# Designing an antibody against ribosome hibernation promoting factor

How can one binder cover hydrophobic side chains while also satisfying both positive and negative charges? This site on ribosome hibernation promoting factor from Myxococcia poses that problem, mixing methionines, isoleucine and tyrosine with acidic residues and an arginine.

Target sequence: MQTEEVLLAAGGSMRISYTFRNMESSDAIKNHASDKIAKVQKYIRSPLHAEFTFSMERHLHRVDLTLTGDGHQYAGHGQSDDMYTTIDQVVDKIDRQVRDTKATETNRRRNSGESLRHPED

Starting antibody Fv: VH: QVQLVQSGAEVKKPGASVKVSCKVSGYTLTKTNFHWVRQAPGKGLEWMGGFLHRYEMLIYAQKFQGRVTMTEDTSTDTAYMELSSLRSEDTAVYYCATQFRSSSSSSGSIFSGELDVWGQGTTVTVSS VL: QSALTQPASVSGSPGQSITISCTGTSSDVGRPPYVSWYQQHPGKAPKLMIYDVNKRPSGVSNRFSGSKSGNTASLTISGLQAEDEADYYCSSDNENNELVFGTGTKVTVL

Structure prediction before any mutation:
Amino acid sequence: MQTEEVLLAAGGSMRISYTFRNMESSDAIKNHASDKIAKVQKYIRSPLHAEFTFSMERHLHRVDLTLTGDGHQYAGHGQSDDMYTTIDQVVDKIDRQVRDTKATETNRRRNSGESLRHPED
Amino acid sequence: QVQLVQSGAEVKKPGASVKVSCKVSGYTLTKTNFHWVRQAPGKGLEWMGGFLHRYEMLIYAQKFQGRVTMTEDTSTDTAYMELSSLRSEDTAVYYCATQFRSSSSSSGSIFSGELDVWGQGTTVTVSS
Amino acid sequence: QSALTQPASVSGSPGQSITISCTGTSSDVGRPPYVSWYQQHPGKAPKLMIYDVNKRPSGVSNRFSGSKSGNTASLTISGLQAEDEADYYCSSDNENNELVFGTGTKVTVL
């Protein structure tokens, strides 16, 4: 089952899609996820779309997250024995990817005239 | 020490409803996963539904969907189960039980199935 | 919801070991790790004896042990005593997120 919401925060907007597989939906889980991912908006001025997929299979609480915006797509996944812990871990992975991307863009501006960089990974 | 104390026995007619209470003492209701299980005379245990408080997630067993309502009053640490449209086959002992101790594999999941503190049971008799 | 299959009764003499089986499907018992066992004396609420297949809560005798192979879980009671005479139920969750109990086994101490 999928639901959506829109967060309006300082610096931009974020659309968040929530999908629950093999589990009932939970407003508590949605609120925790939205509170955590909303902080990434401070690094990106443009609109963002975050897609969370939550699943429970026995003791494994899985999260898949895709964040799209500002010409980039970031992805992360994780699992643990607690949904809130898994959300925190996956959002931290996305946060690191966003920060690394912004650091690279800053270095390109400082090194004006540098040759094109070939992405290898 | 965590204890679950249930309301007293009930006698009902077919078509009526029954509401059983379960008061949690020695712990806060909202810090445990909570379940209702019944047992007809001479029969086995039957799960009716549960509430995963950590995620505010309520699941009713498919068999009871539409007839059962589980509610809570957090100000009194009391859980309730209401079963409507009673039939003679609903005659049973109704238990509340907690998933109070989490296993190392899943602390917030109904799926663990470990019910470690039980109420004393409430006998509901449905007769014409 | 389908009950897990247990033998209706098992008996043994004092001091012997007995084993109670609990058979489900790959969708419940066959999926780790959630199998629990409950003991119920007449007129009493069930008591948790084993959780997570083979773990004992504090206060439960080490004469009670659990195991699982494929779609079948087992409860073993060693050193059988008169107080072990009771009904025993297994439980697991299923693919629909419902808790499912076994059909129950009456243990008789001869």

All structures and outcomes here are computed predictions, not measurements. Numbering is sequential along each chain. Binder residues carry VH or VL, and unprefixed residues belong to the target. Each variant is made from, and compared with, the best design so far.

## 1. VH Tyr55Phe + VL Tyr34Phe

Should I expect these mutations to leave binding intact, or change it?

Prediction: Change it, much for the worse. VH Tyr55 nestles against Ile29, Met56, His61, Met83 and Tyr84, hydrogen-bonding to Asp82 and the Met83 backbone. VL Tyr34 bonds to the His59 backbone. Phenylalanine keeps each ring but lacks the hydroxyl, suggesting that at least one hydroxyl matters.

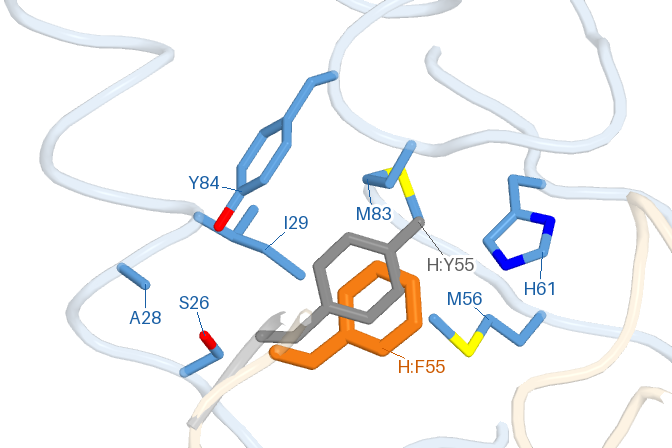
VH Tyr55Phe near Ile29, Met56 and Met83, with the old side chain gray, the new orange and target residues blue. These views use one predicted model apiece and draw its polar contacts as dashes; the text counts only contacts that most of the models share.

## 2. VH Arg54Met + VH Glu56Trp

Would you expect this pair to destabilise the complex?

Prediction: Yes, it is likely greatly destabilised. VH Arg54 forms a salt bridge with Asp82 and leans on Tyr84, while VH Glu56 rests against Ala28. The variant cannot be placed reliably, perhaps because methionine lacks the charge or tryptophan is too bulky.

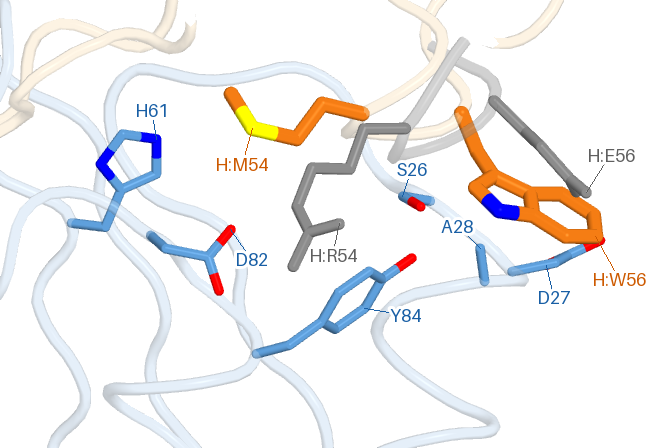
VH Arg54Met + VH Glu56Trp near Ala28, Asp82 and Tyr84.

## 3. VH Tyr55Trp + VH Phe111Leu

Would these mutations make the binder better?

Prediction: Probably not; it looks far worse. Tryptophan may fit the tyrosine's pocket poorly, and leucine removes the ring that VH Phe111 lays against Met56 and Arg58. The new contacts are uncertain.

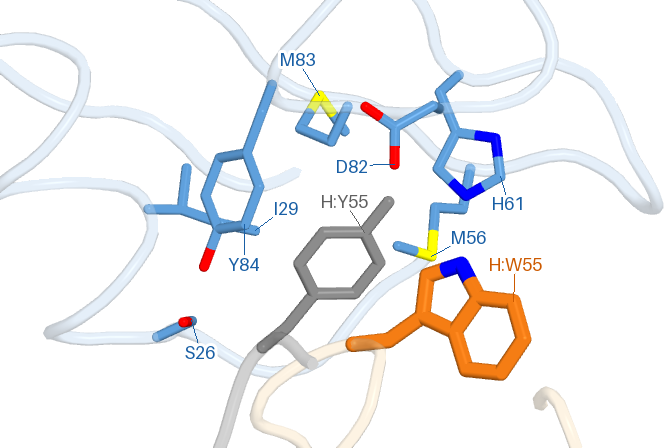
VH Tyr55Trp among Met56, His61 and Met83.

## 4. VH Tyr55His + VL Pro33Arg + VL Tyr34Thr + VL Asp93Asn

Does this set strengthen binding?

Prediction: No, binding is expected to weaken sharply. Both tyrosines shrink, arginine replaces a proline touching His59, and VL Asp93 loses the charge that pairs with Arg58. Any of these could explain why no dependable complex emerges.

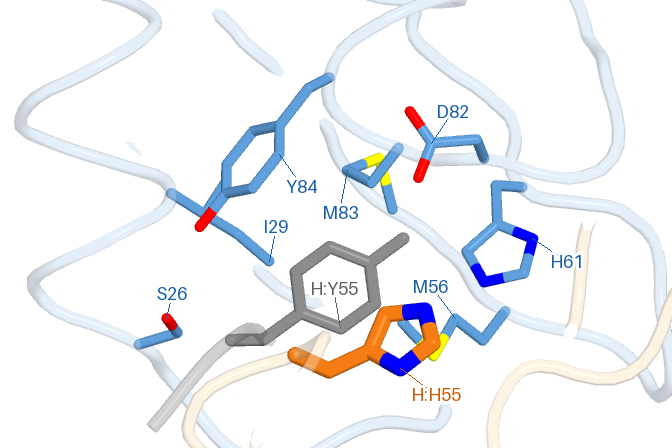
VH Tyr55His near His61, Asp82 and Met83.

## 5. VL Tyr34Pro + VL Asp93Glu

Is the binder worse after these mutations?

Prediction: Yes, it is modelled to bind far worse. Proline removes the ring lying against Arg58 and His59 and may distort the loop. Glutamate keeps the charge, but its extra length could misalign the Arg58 salt bridge.

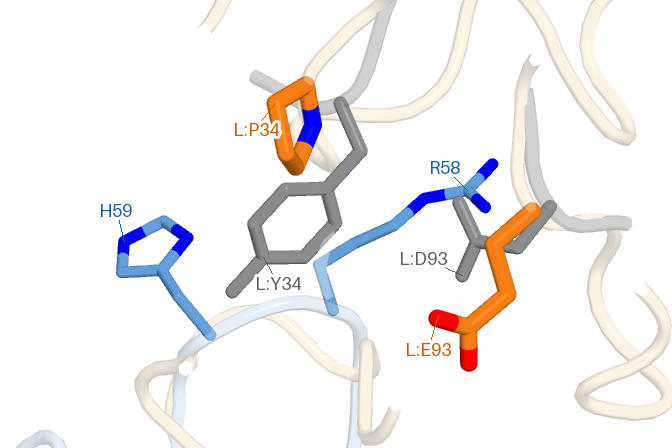
VL Tyr34Pro + VL Asp93Glu beside Arg58 and His59.

## 6. VH Tyr55Phe + VL Asn94Asp

If these were the only differences, would binding remain the same?

Prediction: No, predicted binding falls steeply. VL Asn94 only grazes Arg58. Since variant 1 shares VH Tyr55Phe, suspicion falls on losing the hydrogen bonds to Asp82 and Met83, though neither variant isolates that change.

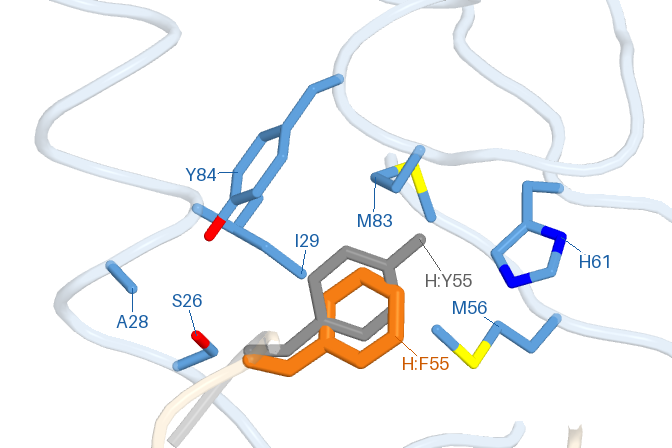
VH Tyr55Phe near His61, Met83 and Tyr84.

## 7. VH Arg54Asn + VH Ser106Arg + VH Ser107Arg + VL Asp28Thr

Should I expect this combination to preserve binding, or change it?

Prediction: Change it, greatly for the worse. Asparagine cannot keep the Asp82 salt bridge, and arginines replacing the serines near Asp81 apparently do not compensate. The backbone hydrogen bond from VL Asp28 to Arg58 may also suffer.

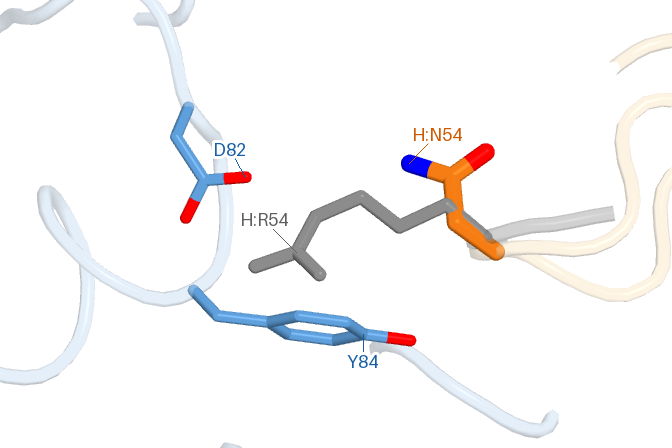
VH Arg54Asn beside Asp82 and Tyr84.

## 8. VH Ser112Tyr + VL Arg31Tyr

Would you expect these tyrosines to destabilise the complex?

Prediction: No, it is likely stabilised, and this variant replaces the start as the best design so far. VL Arg31 pairs with Glu57 but sits close to the equally positive Arg58. Tyrosine lies against and hydrogen-bonds with both, plausibly relieving repulsion, although VL Pro33 loses its His59 contact. VH position 112 has no lasting target contact before or after, but could contribute indirectly.

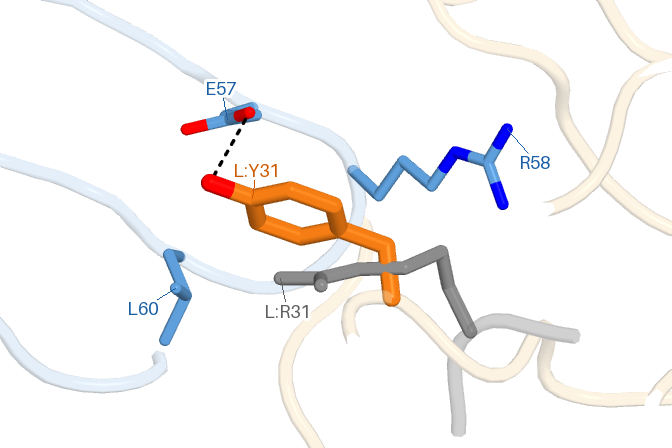
VL Arg31Tyr beside Glu57, Arg58 and Leu60.

## 9. VH Met57Val + VH Ser104Tyr + VH Ile110Phe + VL Asn94Trp

Would this set make the binder better?

Prediction: Probably not; it looks much worse. VH Met57 now touches Glu24 and Met56, and VH Ile110 also meets Met56. Valine may fall short, or the added rings may crowd the interface. No trustworthy structure distinguishes these possibilities.

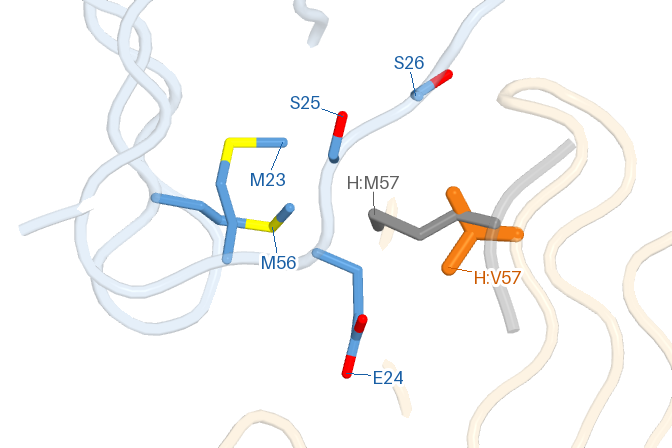
VH Met57Val near Met23, Glu24 and Met56.

## 10. VH Arg54Ile + VH Ser104Leu + VH Gly108Tyr + VH Ile110Gln

Do these mutations strengthen binding?

Prediction: No, computed binding is far weaker. Asp82 again loses its charged partner, and polar glutamine replaces a hydrophobic contact with Met56. VH Gly108 bonds to His61 through its backbone, an arrangement tyrosine might disturb.

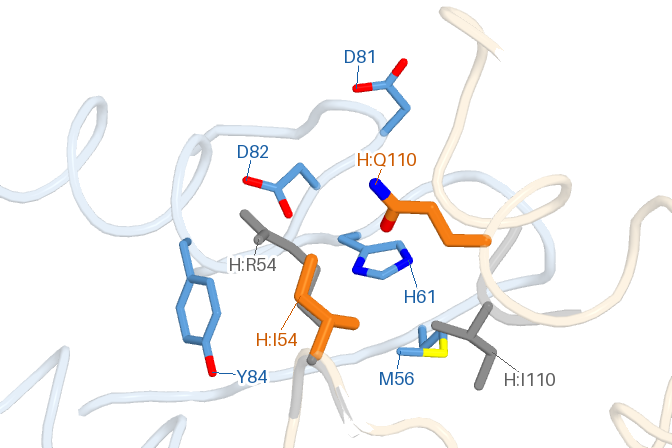
VH Arg54Ile + VH Ile110Gln near Met56, Asp82 and Tyr84.

## 11. VH Arg54Gly + VH Tyr55Met + VH Ile59Pro + VL Tyr31Phe

Is this a worse binder than the best design so far?

Prediction: Yes, it is expected to bind far worse. The side chains gripping Asp82 disappear, as does the VL Tyr31 hydroxyl that presumably bonds to Glu57. VH Ile59 merely brushes Glu24, but proline there could strain the backbone.

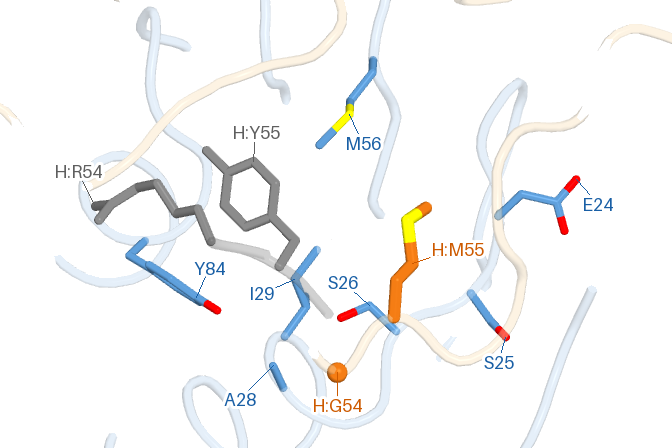
VH Arg54Gly + VH Tyr55Met near Ser26, Ile29 and Tyr84.

## 12. VH Tyr55Val + VL Tyr34Asn

With only these differences, would binding remain the same?

Prediction: No, modelled binding drops sharply. Valine is probably too short to fill the pocket and has no side-chain hydrogen bond to offer. Asparagine removes the ring resting on His59.

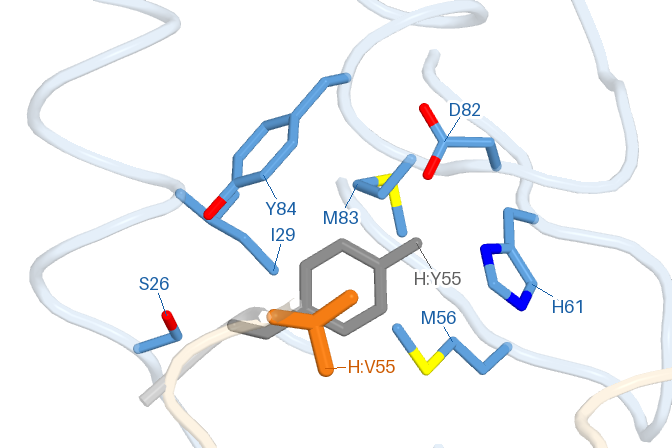
VH Tyr55Val among Ile29, Met56 and Met83.

## 13. VH Ser107Lys + VL Leu99Ala

Should I expect this pair to leave binding intact, or change it?

Prediction: Change it, for the better, so both mutations carry forward. Lysine, like serine, only skims Asp81, and neither residue at VL position 99 steadily touches the target. Elsewhere, VL Asn94 gains a backbone hydrogen bond to Arg58. Attraction to Asp81 or a small loop adjustment might explain the gain.

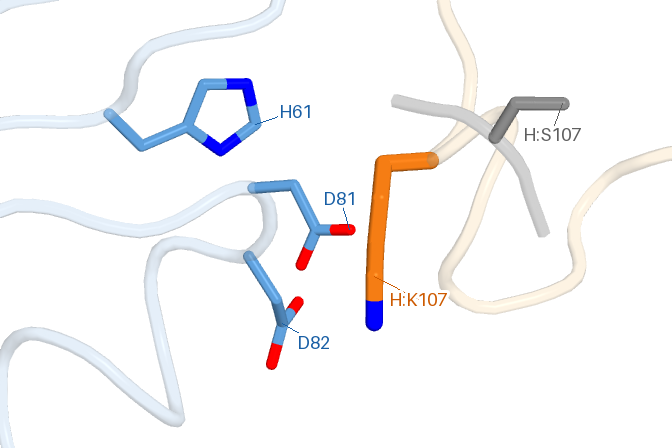
VH Ser107Lys near His61, Asp81 and Asp82.

## 14. VH Ser105Arg + VL Pro32Ser

Would you expect these mutations to destabilise the complex?

Prediction: Yes, it is likely destabilised, and neither is kept. Arginine only grazes Asp81, as serine does, while VL position 32 trades a faint His59 contact for one with Arg58. VL Tyr31 gains contact with His59, but VL Asn97 loses its bond to the Asn22 backbone. Removing proline may loosen the loop.

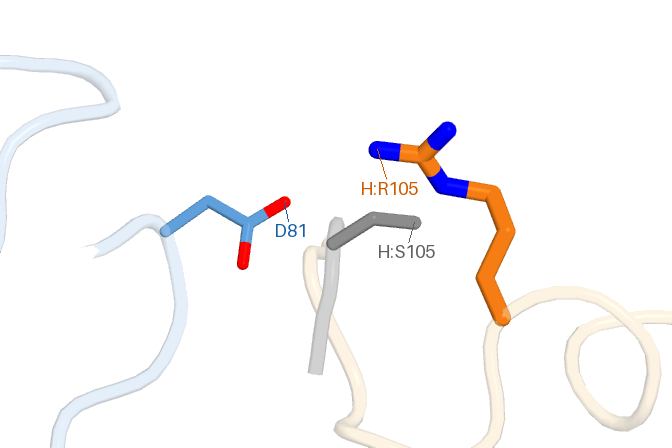
VH Ser105Arg near Asp81.

## 15. VH Tyr55Trp + VL Ser27Gly

Would this pair make the binder better?

Prediction: Probably not; it looks far worse. As in variant 3, tryptophan probably cannot reproduce tyrosine's fit and hydrogen bonds. Flexible glycine may also unsettle the backbone bond from VL Ser27 to Arg58.

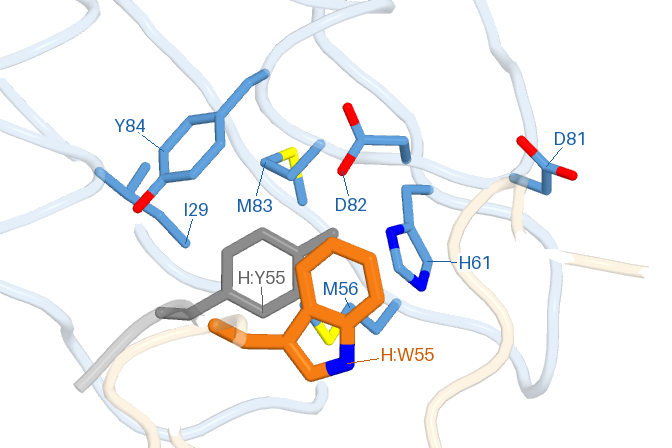
VH Tyr55Trp near His61, Asp82 and Tyr84.

## 16. VH Thr28Ser + VH His53Asn + VH Leu58Thr + VH Ile110Leu

Does this combination strengthen binding?

Prediction: Yes, predicted binding strengthens, and all four are kept. VH position 58 brushes Glu24 before and after, and the others make no persistent contact. VH Gly108 regains its backbone bond to His61, while VH Tyr55 loses a hydrogen bond to that residue and VL Asp93 sits less snugly against Arg58. These contacts do not clearly explain the gain.

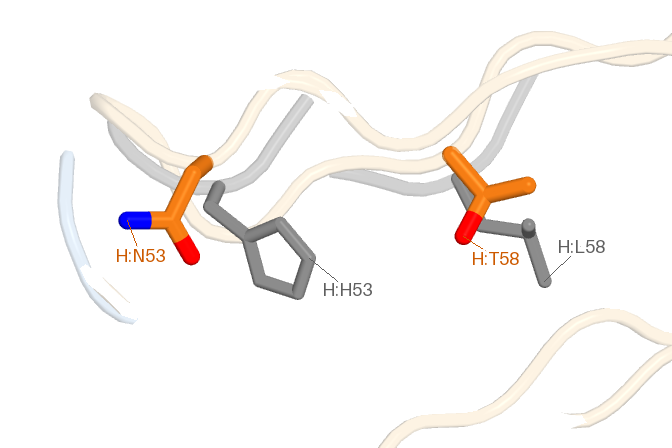
VH His53Asn + VH Leu58Thr, with no target residue near enough to draw.

## What the predictions favor

Variant 16 is the best overall, combining the mutations of variants 8, 13 and 16. It is predicted to be far better than the start, with moderate confidence in its interface.

Final sequence: VH: QVQLVQSGAEVKKPGASVKVSCKVSGYSLTKTNFHWVRQAPGKGLEWMGGFLNRYEMTIYAQKFQGRVTMTEDTSTDTAYMELSSLRSEDTAVYYCATQFRSSSSSKGSLFYGELDVWGQGTTVTVSS VL: QSALTQPASVSGSPGQSITISCTGTSSDVGYPPYVSWYQQHPGKAPKLMIYDVNKRPSGVSNRFSGSKSGNTASLTISGLQAEDEADYYCSSDNENNEAVFGTGTKVTVL

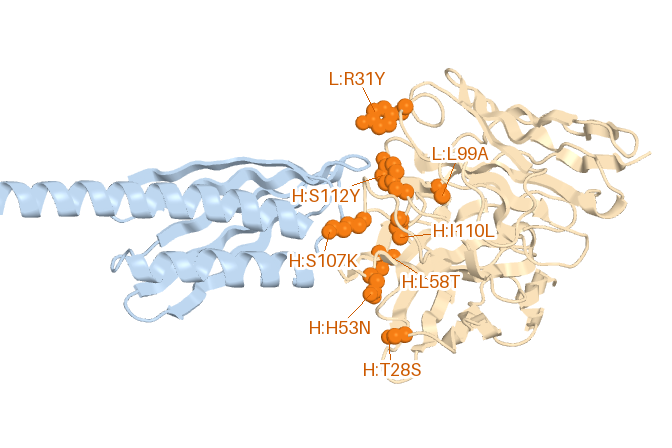
The final complex, with the target pale blue, the binder pale orange and mutated side chains as orange spheres.

The predictions favor tyrosine at VH position 55, with its ring in the hydrophobic pocket and hydrogen bonds to Asp82 and the Met83 backbone. Beside it, VH Arg54 supplies a positive charge for Asp82. VH Met57 adds a long nonpolar side chain against Met23, Glu24 and Met56, and the VH Gly108 backbone meets His61 and Asp81.

Around Arg58, they favor acidic VL Asp93, a neutral aromatic at VL position 31, and hydrogen bonds from VL Ser27, VL Asn94 and VL Asn97.

They argue against replacing VH Arg54, VH Tyr55, VL Tyr34 or VL Asp93, since every variant doing so fares far worse. Because the mutations always come in groups, each position's role remains an inference. The favored approach is to keep these residues, avoid positive charge beside Arg58, and explore the interface's edges.